Side-chain changes in a minibinder against YhbY

The target is the ribosome assembly RNA-binding protein YhbY, from Pseudomonadota.

Target sequence: MDMNTKQIKHLKSLGHKLNPIVTVGQHGMKESINNELEIALDYHQLVKLKVSVGDRDARDALVQQIVETHKVLLVQRVGNIALLYRKNKNKPSVFEVSV

Starting binder sequence: PSKEMEKAFDKLMKILRKEFPYLNNPNYAADGDDILQLIVQEFDEITEEDRRKILKIFKEILELDKKEGKKPSKYGKELIEVFRKNGYNV

Predicted starting complex, target first:
Amino acid sequence: MDMNTKQIKHLKSLGHKLNPIVTVGQHGMKESINNELEIALDYHQLVKLKVSVGDRDARDALVQQIVETHKVLLVQRVGNIALLYRKNKNKPSVFEVSV
Amino acid sequence: PSKEMEKAFDKLMKILRKEFPYLNNPNYAADGDDILQLIVQEFDEITEEDRRKILKIFKEILELDKKEGKKPSKYGKELIEVFRKNGYNV
Repeated sequence: MDMNTKQIKHLKSLGHKLNPIVTVGQHGMKESINNELEIALDYHQLVKLKVSVGDRDARDALVQQIVETHKVLLVQRVGNIALLYRKNKNKPSVFEVSV
Repeated sequence: PSKEMEKAFDKLMKILRKEFPYLNNPNYAADGDDILQLIVQEFDEITEEDRRKILKIFKEILELDKKEGKKPSKYGKELIEVFRKNGYNV
């Protein structure tokens, strides 16, 4: 997924308005959480995730696993928050929606 | 973490919240290395003036670590490289 600096800034701007809609707890990525995340990504394309796992290394590893498993762009990380993007070809571009 | 270290990271976070007001949202609570990671991630968006303020405080953090015989963390090492690539003396 090739995105320029302006597009990344735009995704960050859209993201700061979002609340986390998926939370990953200390039990990590279970099937139900993976399914929840896939549904959210397909519907919203831009999804804010809260990762509430043990130490920083575990948190970083889980975020990387999510990026690889779900084929998403990691737009931004702040503490426990990860902003994820994946285009759904069957949905309007997030860049075409004004709000 | 010492009181001096906590104050140094608080100063960094205050600068970042001023640069990026969205960080005032409680969802974006960050401390310690999360703050250094954020500086690395957003470096290109930080003004020259604030980069210099951040560098001064970051040098304090490095010196405090050095007093305790500690090497920089993963994100501390990354921030050193980012500053050096951008022409700063770290």

Every structure and every effect on binding described here is computed, not measured.

What would you expect if K71→E were applied to the starting binder? Result: expect roughly unchanged binding. Binder position 71 lies in a loop, and neither lysine nor glutamate keeps up any contact with the target. Reversing the charge here seems to go unnoticed, and the starting design remains the running best.

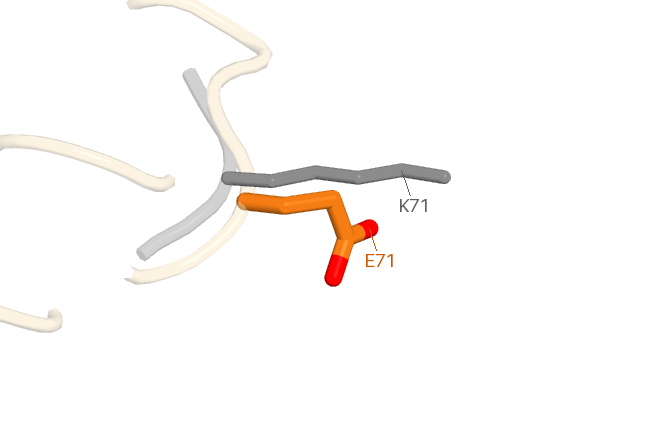
K71→E, with the old side chain gray and the new one orange; target residues, blue in close-ups, are too distant to appear here. Throughout, dashed lines are the polar contacts of just the one model drawn; the text counts only contacts that most of the models share.

If we make Y28→D, do we lose affinity? Result: yes, predicted affinity falls. From a binder loop, Y28 hydrogen-bonds to the target's K48 and rests against its strand residues V78 and I81. With aspartate, the binder cannot be placed reliably on the target. An acid could in principle pair with lysine, but it has no ring to cover those two hydrophobic residues, which may account for the loss.

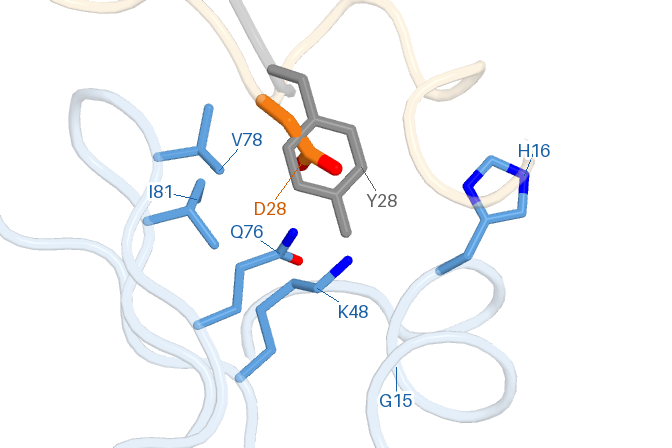
Y28→D, shown with target residues including K48, V78 and I81.

Would swapping the running best for the Q37→D variant improve our hit? Result: no, the prediction is a lateral move. Q37, in the binder's second helix, only grazes the target's R77. Aspartate forms a salt bridge with target R56, but the binder's Q41 stops packing against target Q76. Gain and loss may cancel, and the change is not kept.

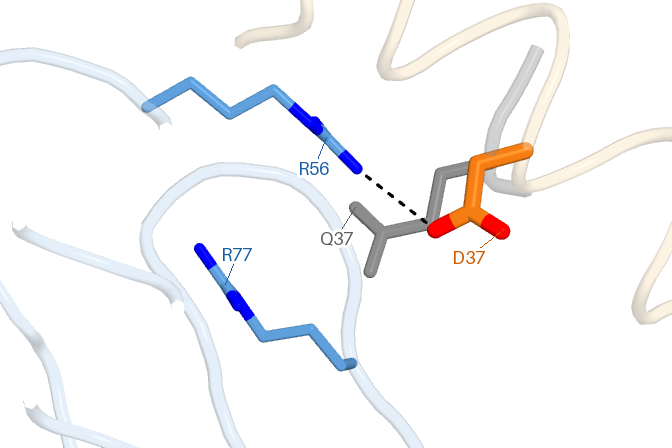
Q37→D beside the target's R56 and R77.

In which direction does affinity move with Q37→R? Result: the computed affinity moves steeply downward. Where glutamine lightly brushed the target's R77, arginine leaves no dependable model of the complex. Repulsion is a reasonable inference, since a long, positive side chain is being set beside a target arginine, at a position that tolerates an acid.

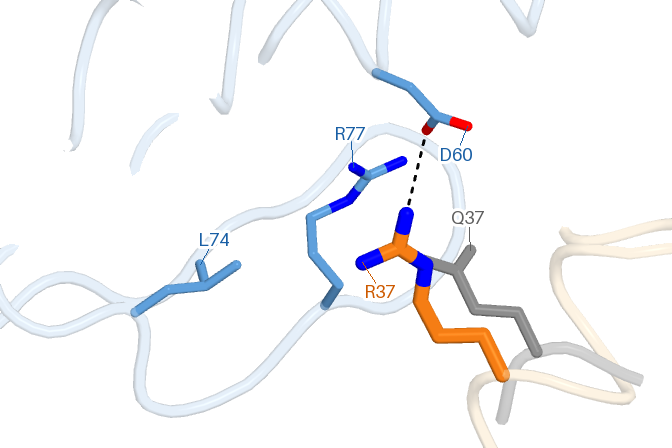
Q37→R with the target's D60, L74 and R77.

Were the binder to carry E42→Y, how would it fare relative to the running best? Result: it is predicted to fare far worse. E42, on the second helix, makes a salt bridge to the target's K12 and a hydrogen bond to its Q76. How the tyrosine variant would sit is uncertain. Tyrosine can form hydrogen bonds, but it has no negative charge for the lysine, and that is probably what is missed.

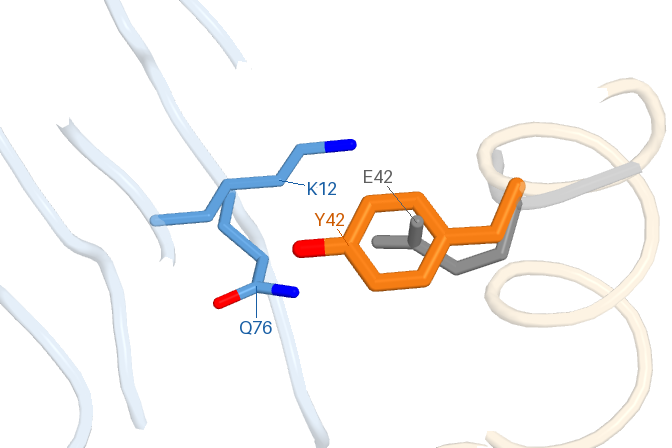
E42→Y laid onto the earlier design's pose, near target K12 and Q76.

Might the E45→L variant bind the target more poorly? Result: yes, poorer binding is expected. Further along the same binder helix, E45 both lies against the target's K9 and pairs with its charge. The leucine variant has no well-defined placement. Leucine could still touch the hydrocarbon stem of a lysine, so the setback suggests that the charge matters.

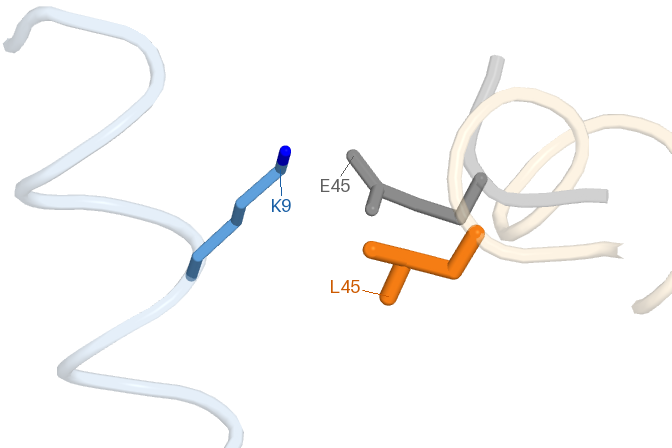
E45→L next to the target's K9.

What would you expect if D34→L were applied to the binder? Result: expect much weaker binding. D34, also on the second helix, forms salt bridges with the target's R56 and R59 while fitting against its G79. With leucine, no trustworthy bound arrangement emerges. The two side chains branch in a similar way, but leucine would offer a greasy surface to two positive charges, a likely reason for the drop.

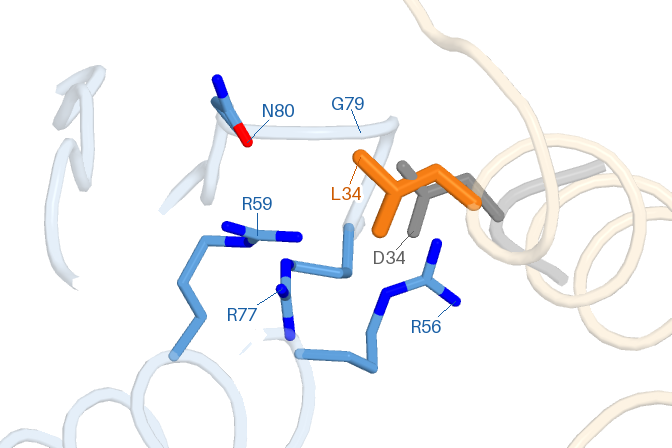
D34→L among the target's R56, R59, R77, G79 and N80.

If we make N27→I, do we lose affinity? Result: no, a large gain is predicted. In its binder loop, N27 makes only glancing contact with the target's N19, P20 and I81. Isoleucine settles against P20. A proline ring is largely hydrocarbon, so a branched nonpolar side chain plausibly suits it better than an amide that prefers water. N27→I is carried forward, and this variant becomes the running best.

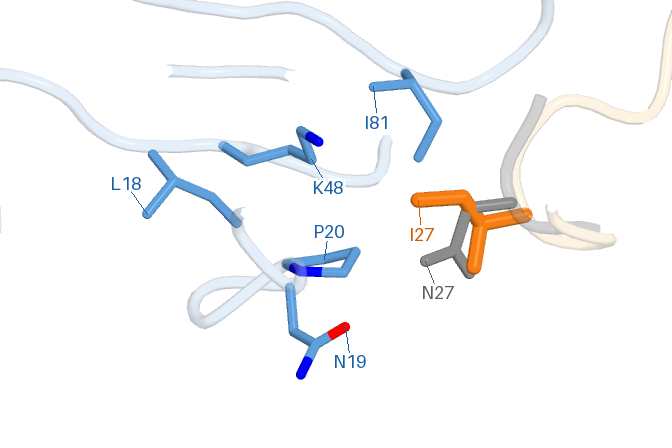
N27→I with target residues including N19, P20 and I81.

Would adding Q37→Y to the running best improve our hit? Result: yes, a predicted improvement. The binder's Q37 now skims the target's R56 and R77, whereas tyrosine packs against R77. Other contacts appear too: binder I27 reaches target I81, binder D31 forms a salt bridge with target R56, and binder D34 adds one with target R77.

An aromatic ring gives arginine a broad surface to lie on without bringing a like charge, which may explain why tyrosine helps where aspartate makes little difference and arginine hurts. Some of the benefit may come from the contacts gained elsewhere. The running best now carries N27→I + Q37→Y.

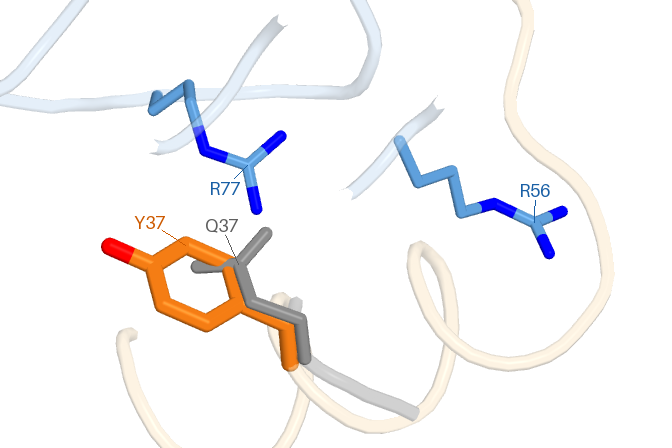
Q37→Y beside the target's R56 and R77.

In which direction does affinity move with Y22→E? Result: sharply downward, by prediction. The binder's loop residue Y22 leans on the target's H16 and hydrogen-bonds to its Q76. Glutamate still touches H16, but the hydrogen bond is gone, as is the salt bridge between binder D34 and target R77. Merely touching the histidine appears insufficient; tyrosine's ring and distant hydroxyl may be needed to span both partners.

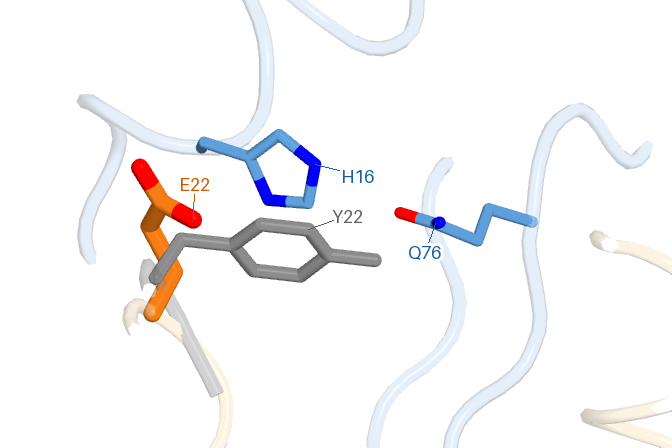
Y22→E with the target's H16 and Q76.

Were the binder to carry T47→S, how would it fare against the running best? Result: it is expected to do worse. Neither threonine nor serine at this binder loop position has a lasting contact with the target, so the contacts do not explain the outcome. Threonine stays.

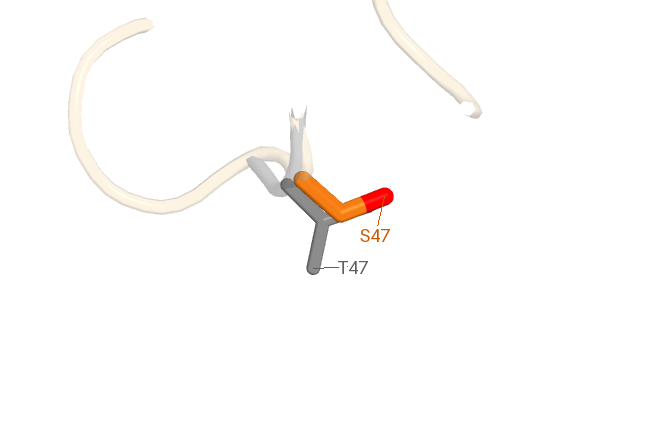
T47→S, with no target residue near enough to be drawn.

Might the G32→Y variant bind more poorly? Result: yes, the modelled binding is poorer. G32 sits in a binder loop, just within reach of the target's R56, and tyrosine there finds no stable partner. Around it, binder D33 comes to rest on R56, while binder D31 loses its backbone hydrogen bond to that arginine and binder D34 loses its salt bridge to it. Glycine permits backbone shapes that other residues resist, so replacing it may shift the neighboring acids.

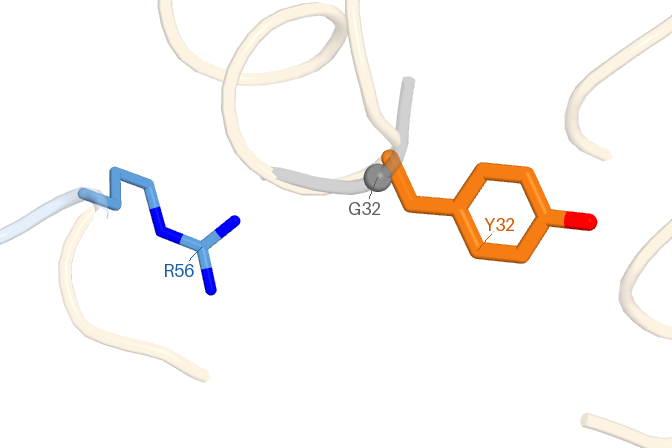
G32→Y near the target's R56.

What would you expect if Y28→L were applied to the running best? Result: expect far weaker binding. The binder gives up the tyrosine that hydrogen-bonds to target K48 and covers target V78 and I81, and its position on the target becomes unclear. Leucine is hydrophobic, but it is shorter, is not flat and has no hydroxyl. Hydrophobic character alone seems not to be enough here.

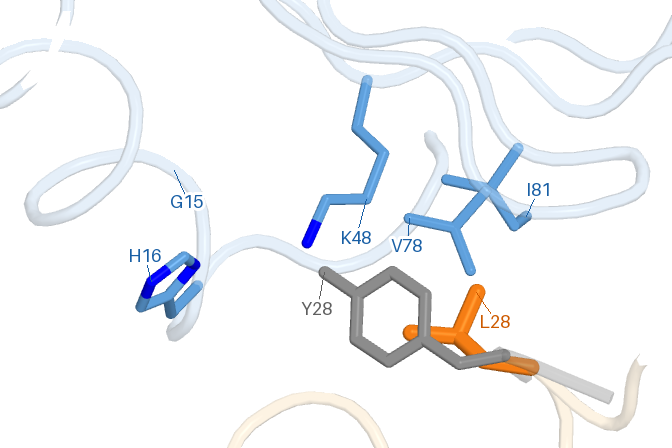
Y28→L laid onto the earlier design's pose, with target residues including K48, V78 and I81.

If we make Y28→Q, do we lose affinity? Result: yes, computed affinity falls a long way. Glutamine might hydrogen-bond to the target's K48, but it would be a poor cover for V78 and I81, and no convincing complex is obtained. Taken together, aspartate, leucine and glutamine suggest that binder position 28 needs both a broad nonpolar face and a polar tip.

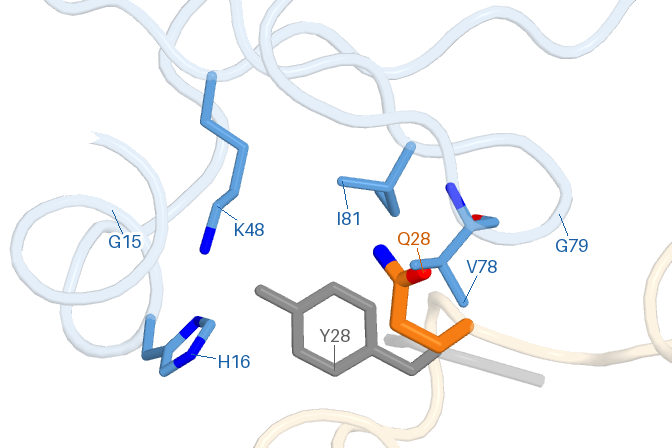
Y28→Q superimposed on the earlier design's pose, with target residues including K48, V78, G79 and I81.

Would swapping the running best for the Y22→T variant improve our hit? Result: no, a major setback is predicted. Threonine keeps a hydroxyl, but holds it close to the backbone, probably too far back to meet the target's Q76, and it has no ring to lay on the target's H16. The variant's placement is too doubtful to read new contacts from. As with glutamate, the outcome points to the value of tyrosine's shape and reach.

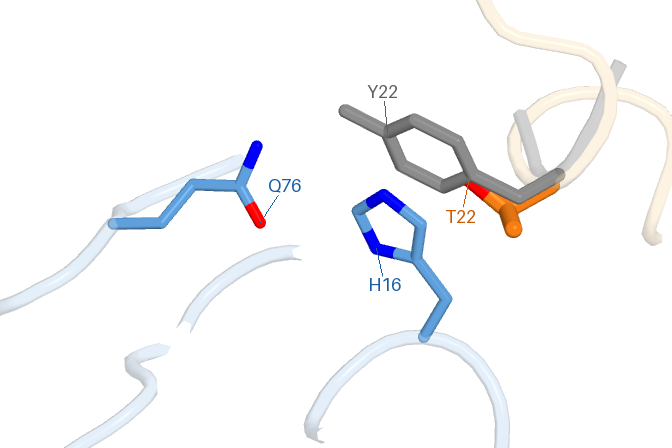
Y22→T laid onto the earlier design's pose, beside target H16 and Q76.

In which direction does affinity move with D34→W? Result: predicted affinity moves far downward. In the running best, D34 pairs with the target's R56, R59 and R77 and nestles against its G79. The tryptophan variant yields no reliable binding geometry. Bulk may add to the trouble, but the smaller leucine also fares badly, so the missing negative charge is the likelier common cause.

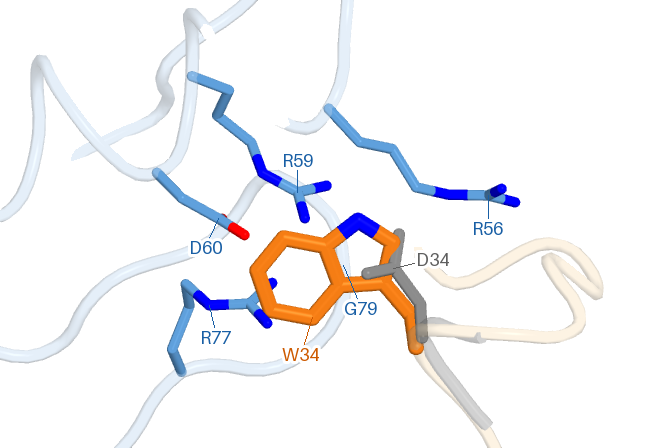
D34→W superimposed on the earlier design's pose, among target R56, R59, D60, R77 and G79.

Were the binder to carry E42→G, how would it compare with the running best? Result: much worse, according to the prediction. Glycine removes the side chain that engages the target's K12 and Q76, and the bound arrangement is left unresolved. It may also loosen the binder's second helix. Since both large tyrosine and tiny glycine do poorly here, loss of the carboxylate is the simplest explanation.

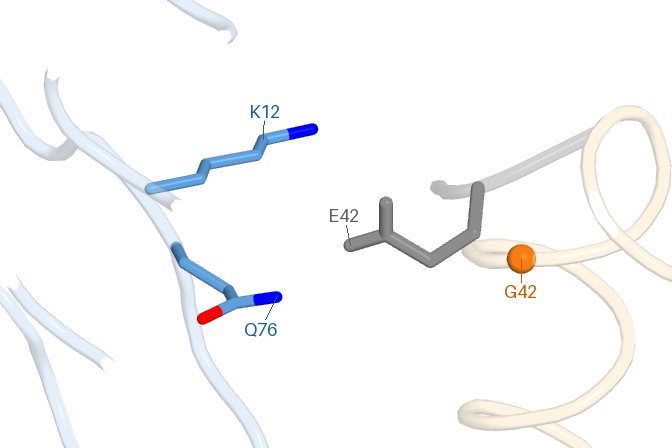
E42→G with the target's K12 and Q76.

The best design overall carries N27→I + Q37→Y. It is predicted to bind far better than the starting binder, and its interface is modelled with confidence.

Final binder sequence: PSKEMEKAFDKLMKILRKEFPYLNNPIYAADGDDILYLIVQEFDEITEEDRRKILKIFKEILELDKKEGKKPSKYGKELIEVFRKNGYNV

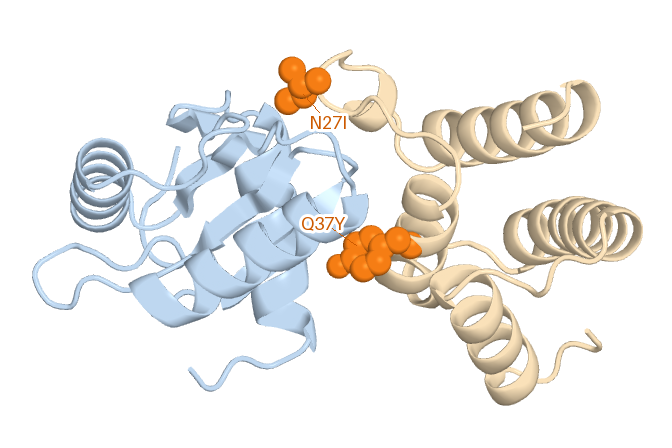
The whole final complex, with the target pale blue, the binder pale orange and the changed side chains, I27 and Y37, as orange spheres.

What, then, does YhbY want from a binder? The predictions favor nonpolar and aromatic side chains over the target's V78, I81 and P20. The binder's L23 and L38 rest on V78, though neither is varied here, and isoleucine at binder position 27 covers P20 and I81. Tyrosine is favored where packing and a hydrogen bond come together: binder Y28 against target V78, I81 and K48, and binder Y22 against target H16 and Q76.

Around that patch, the predictions favor acids facing the target's basic residues. Binder D34 meets target R56, R59 and R77, with binder D31 also engaging R56, while binder E42 and E45 pair with target K12 and K9 respectively. Tyrosine is the preferred residue among those tried at binder position 37, lying against target R77, whose backbone hydrogen-bonds to binder Q41.

The predictions argue against removing the binder's charges at 34, 42 or 45, putting arginine at 37, or trading the tyrosines at 22 and 28 for smaller side chains that do only part of their job. They also favor keeping the binder's G32 and T47, a reminder that a residue with little or no target contact is not always free to change.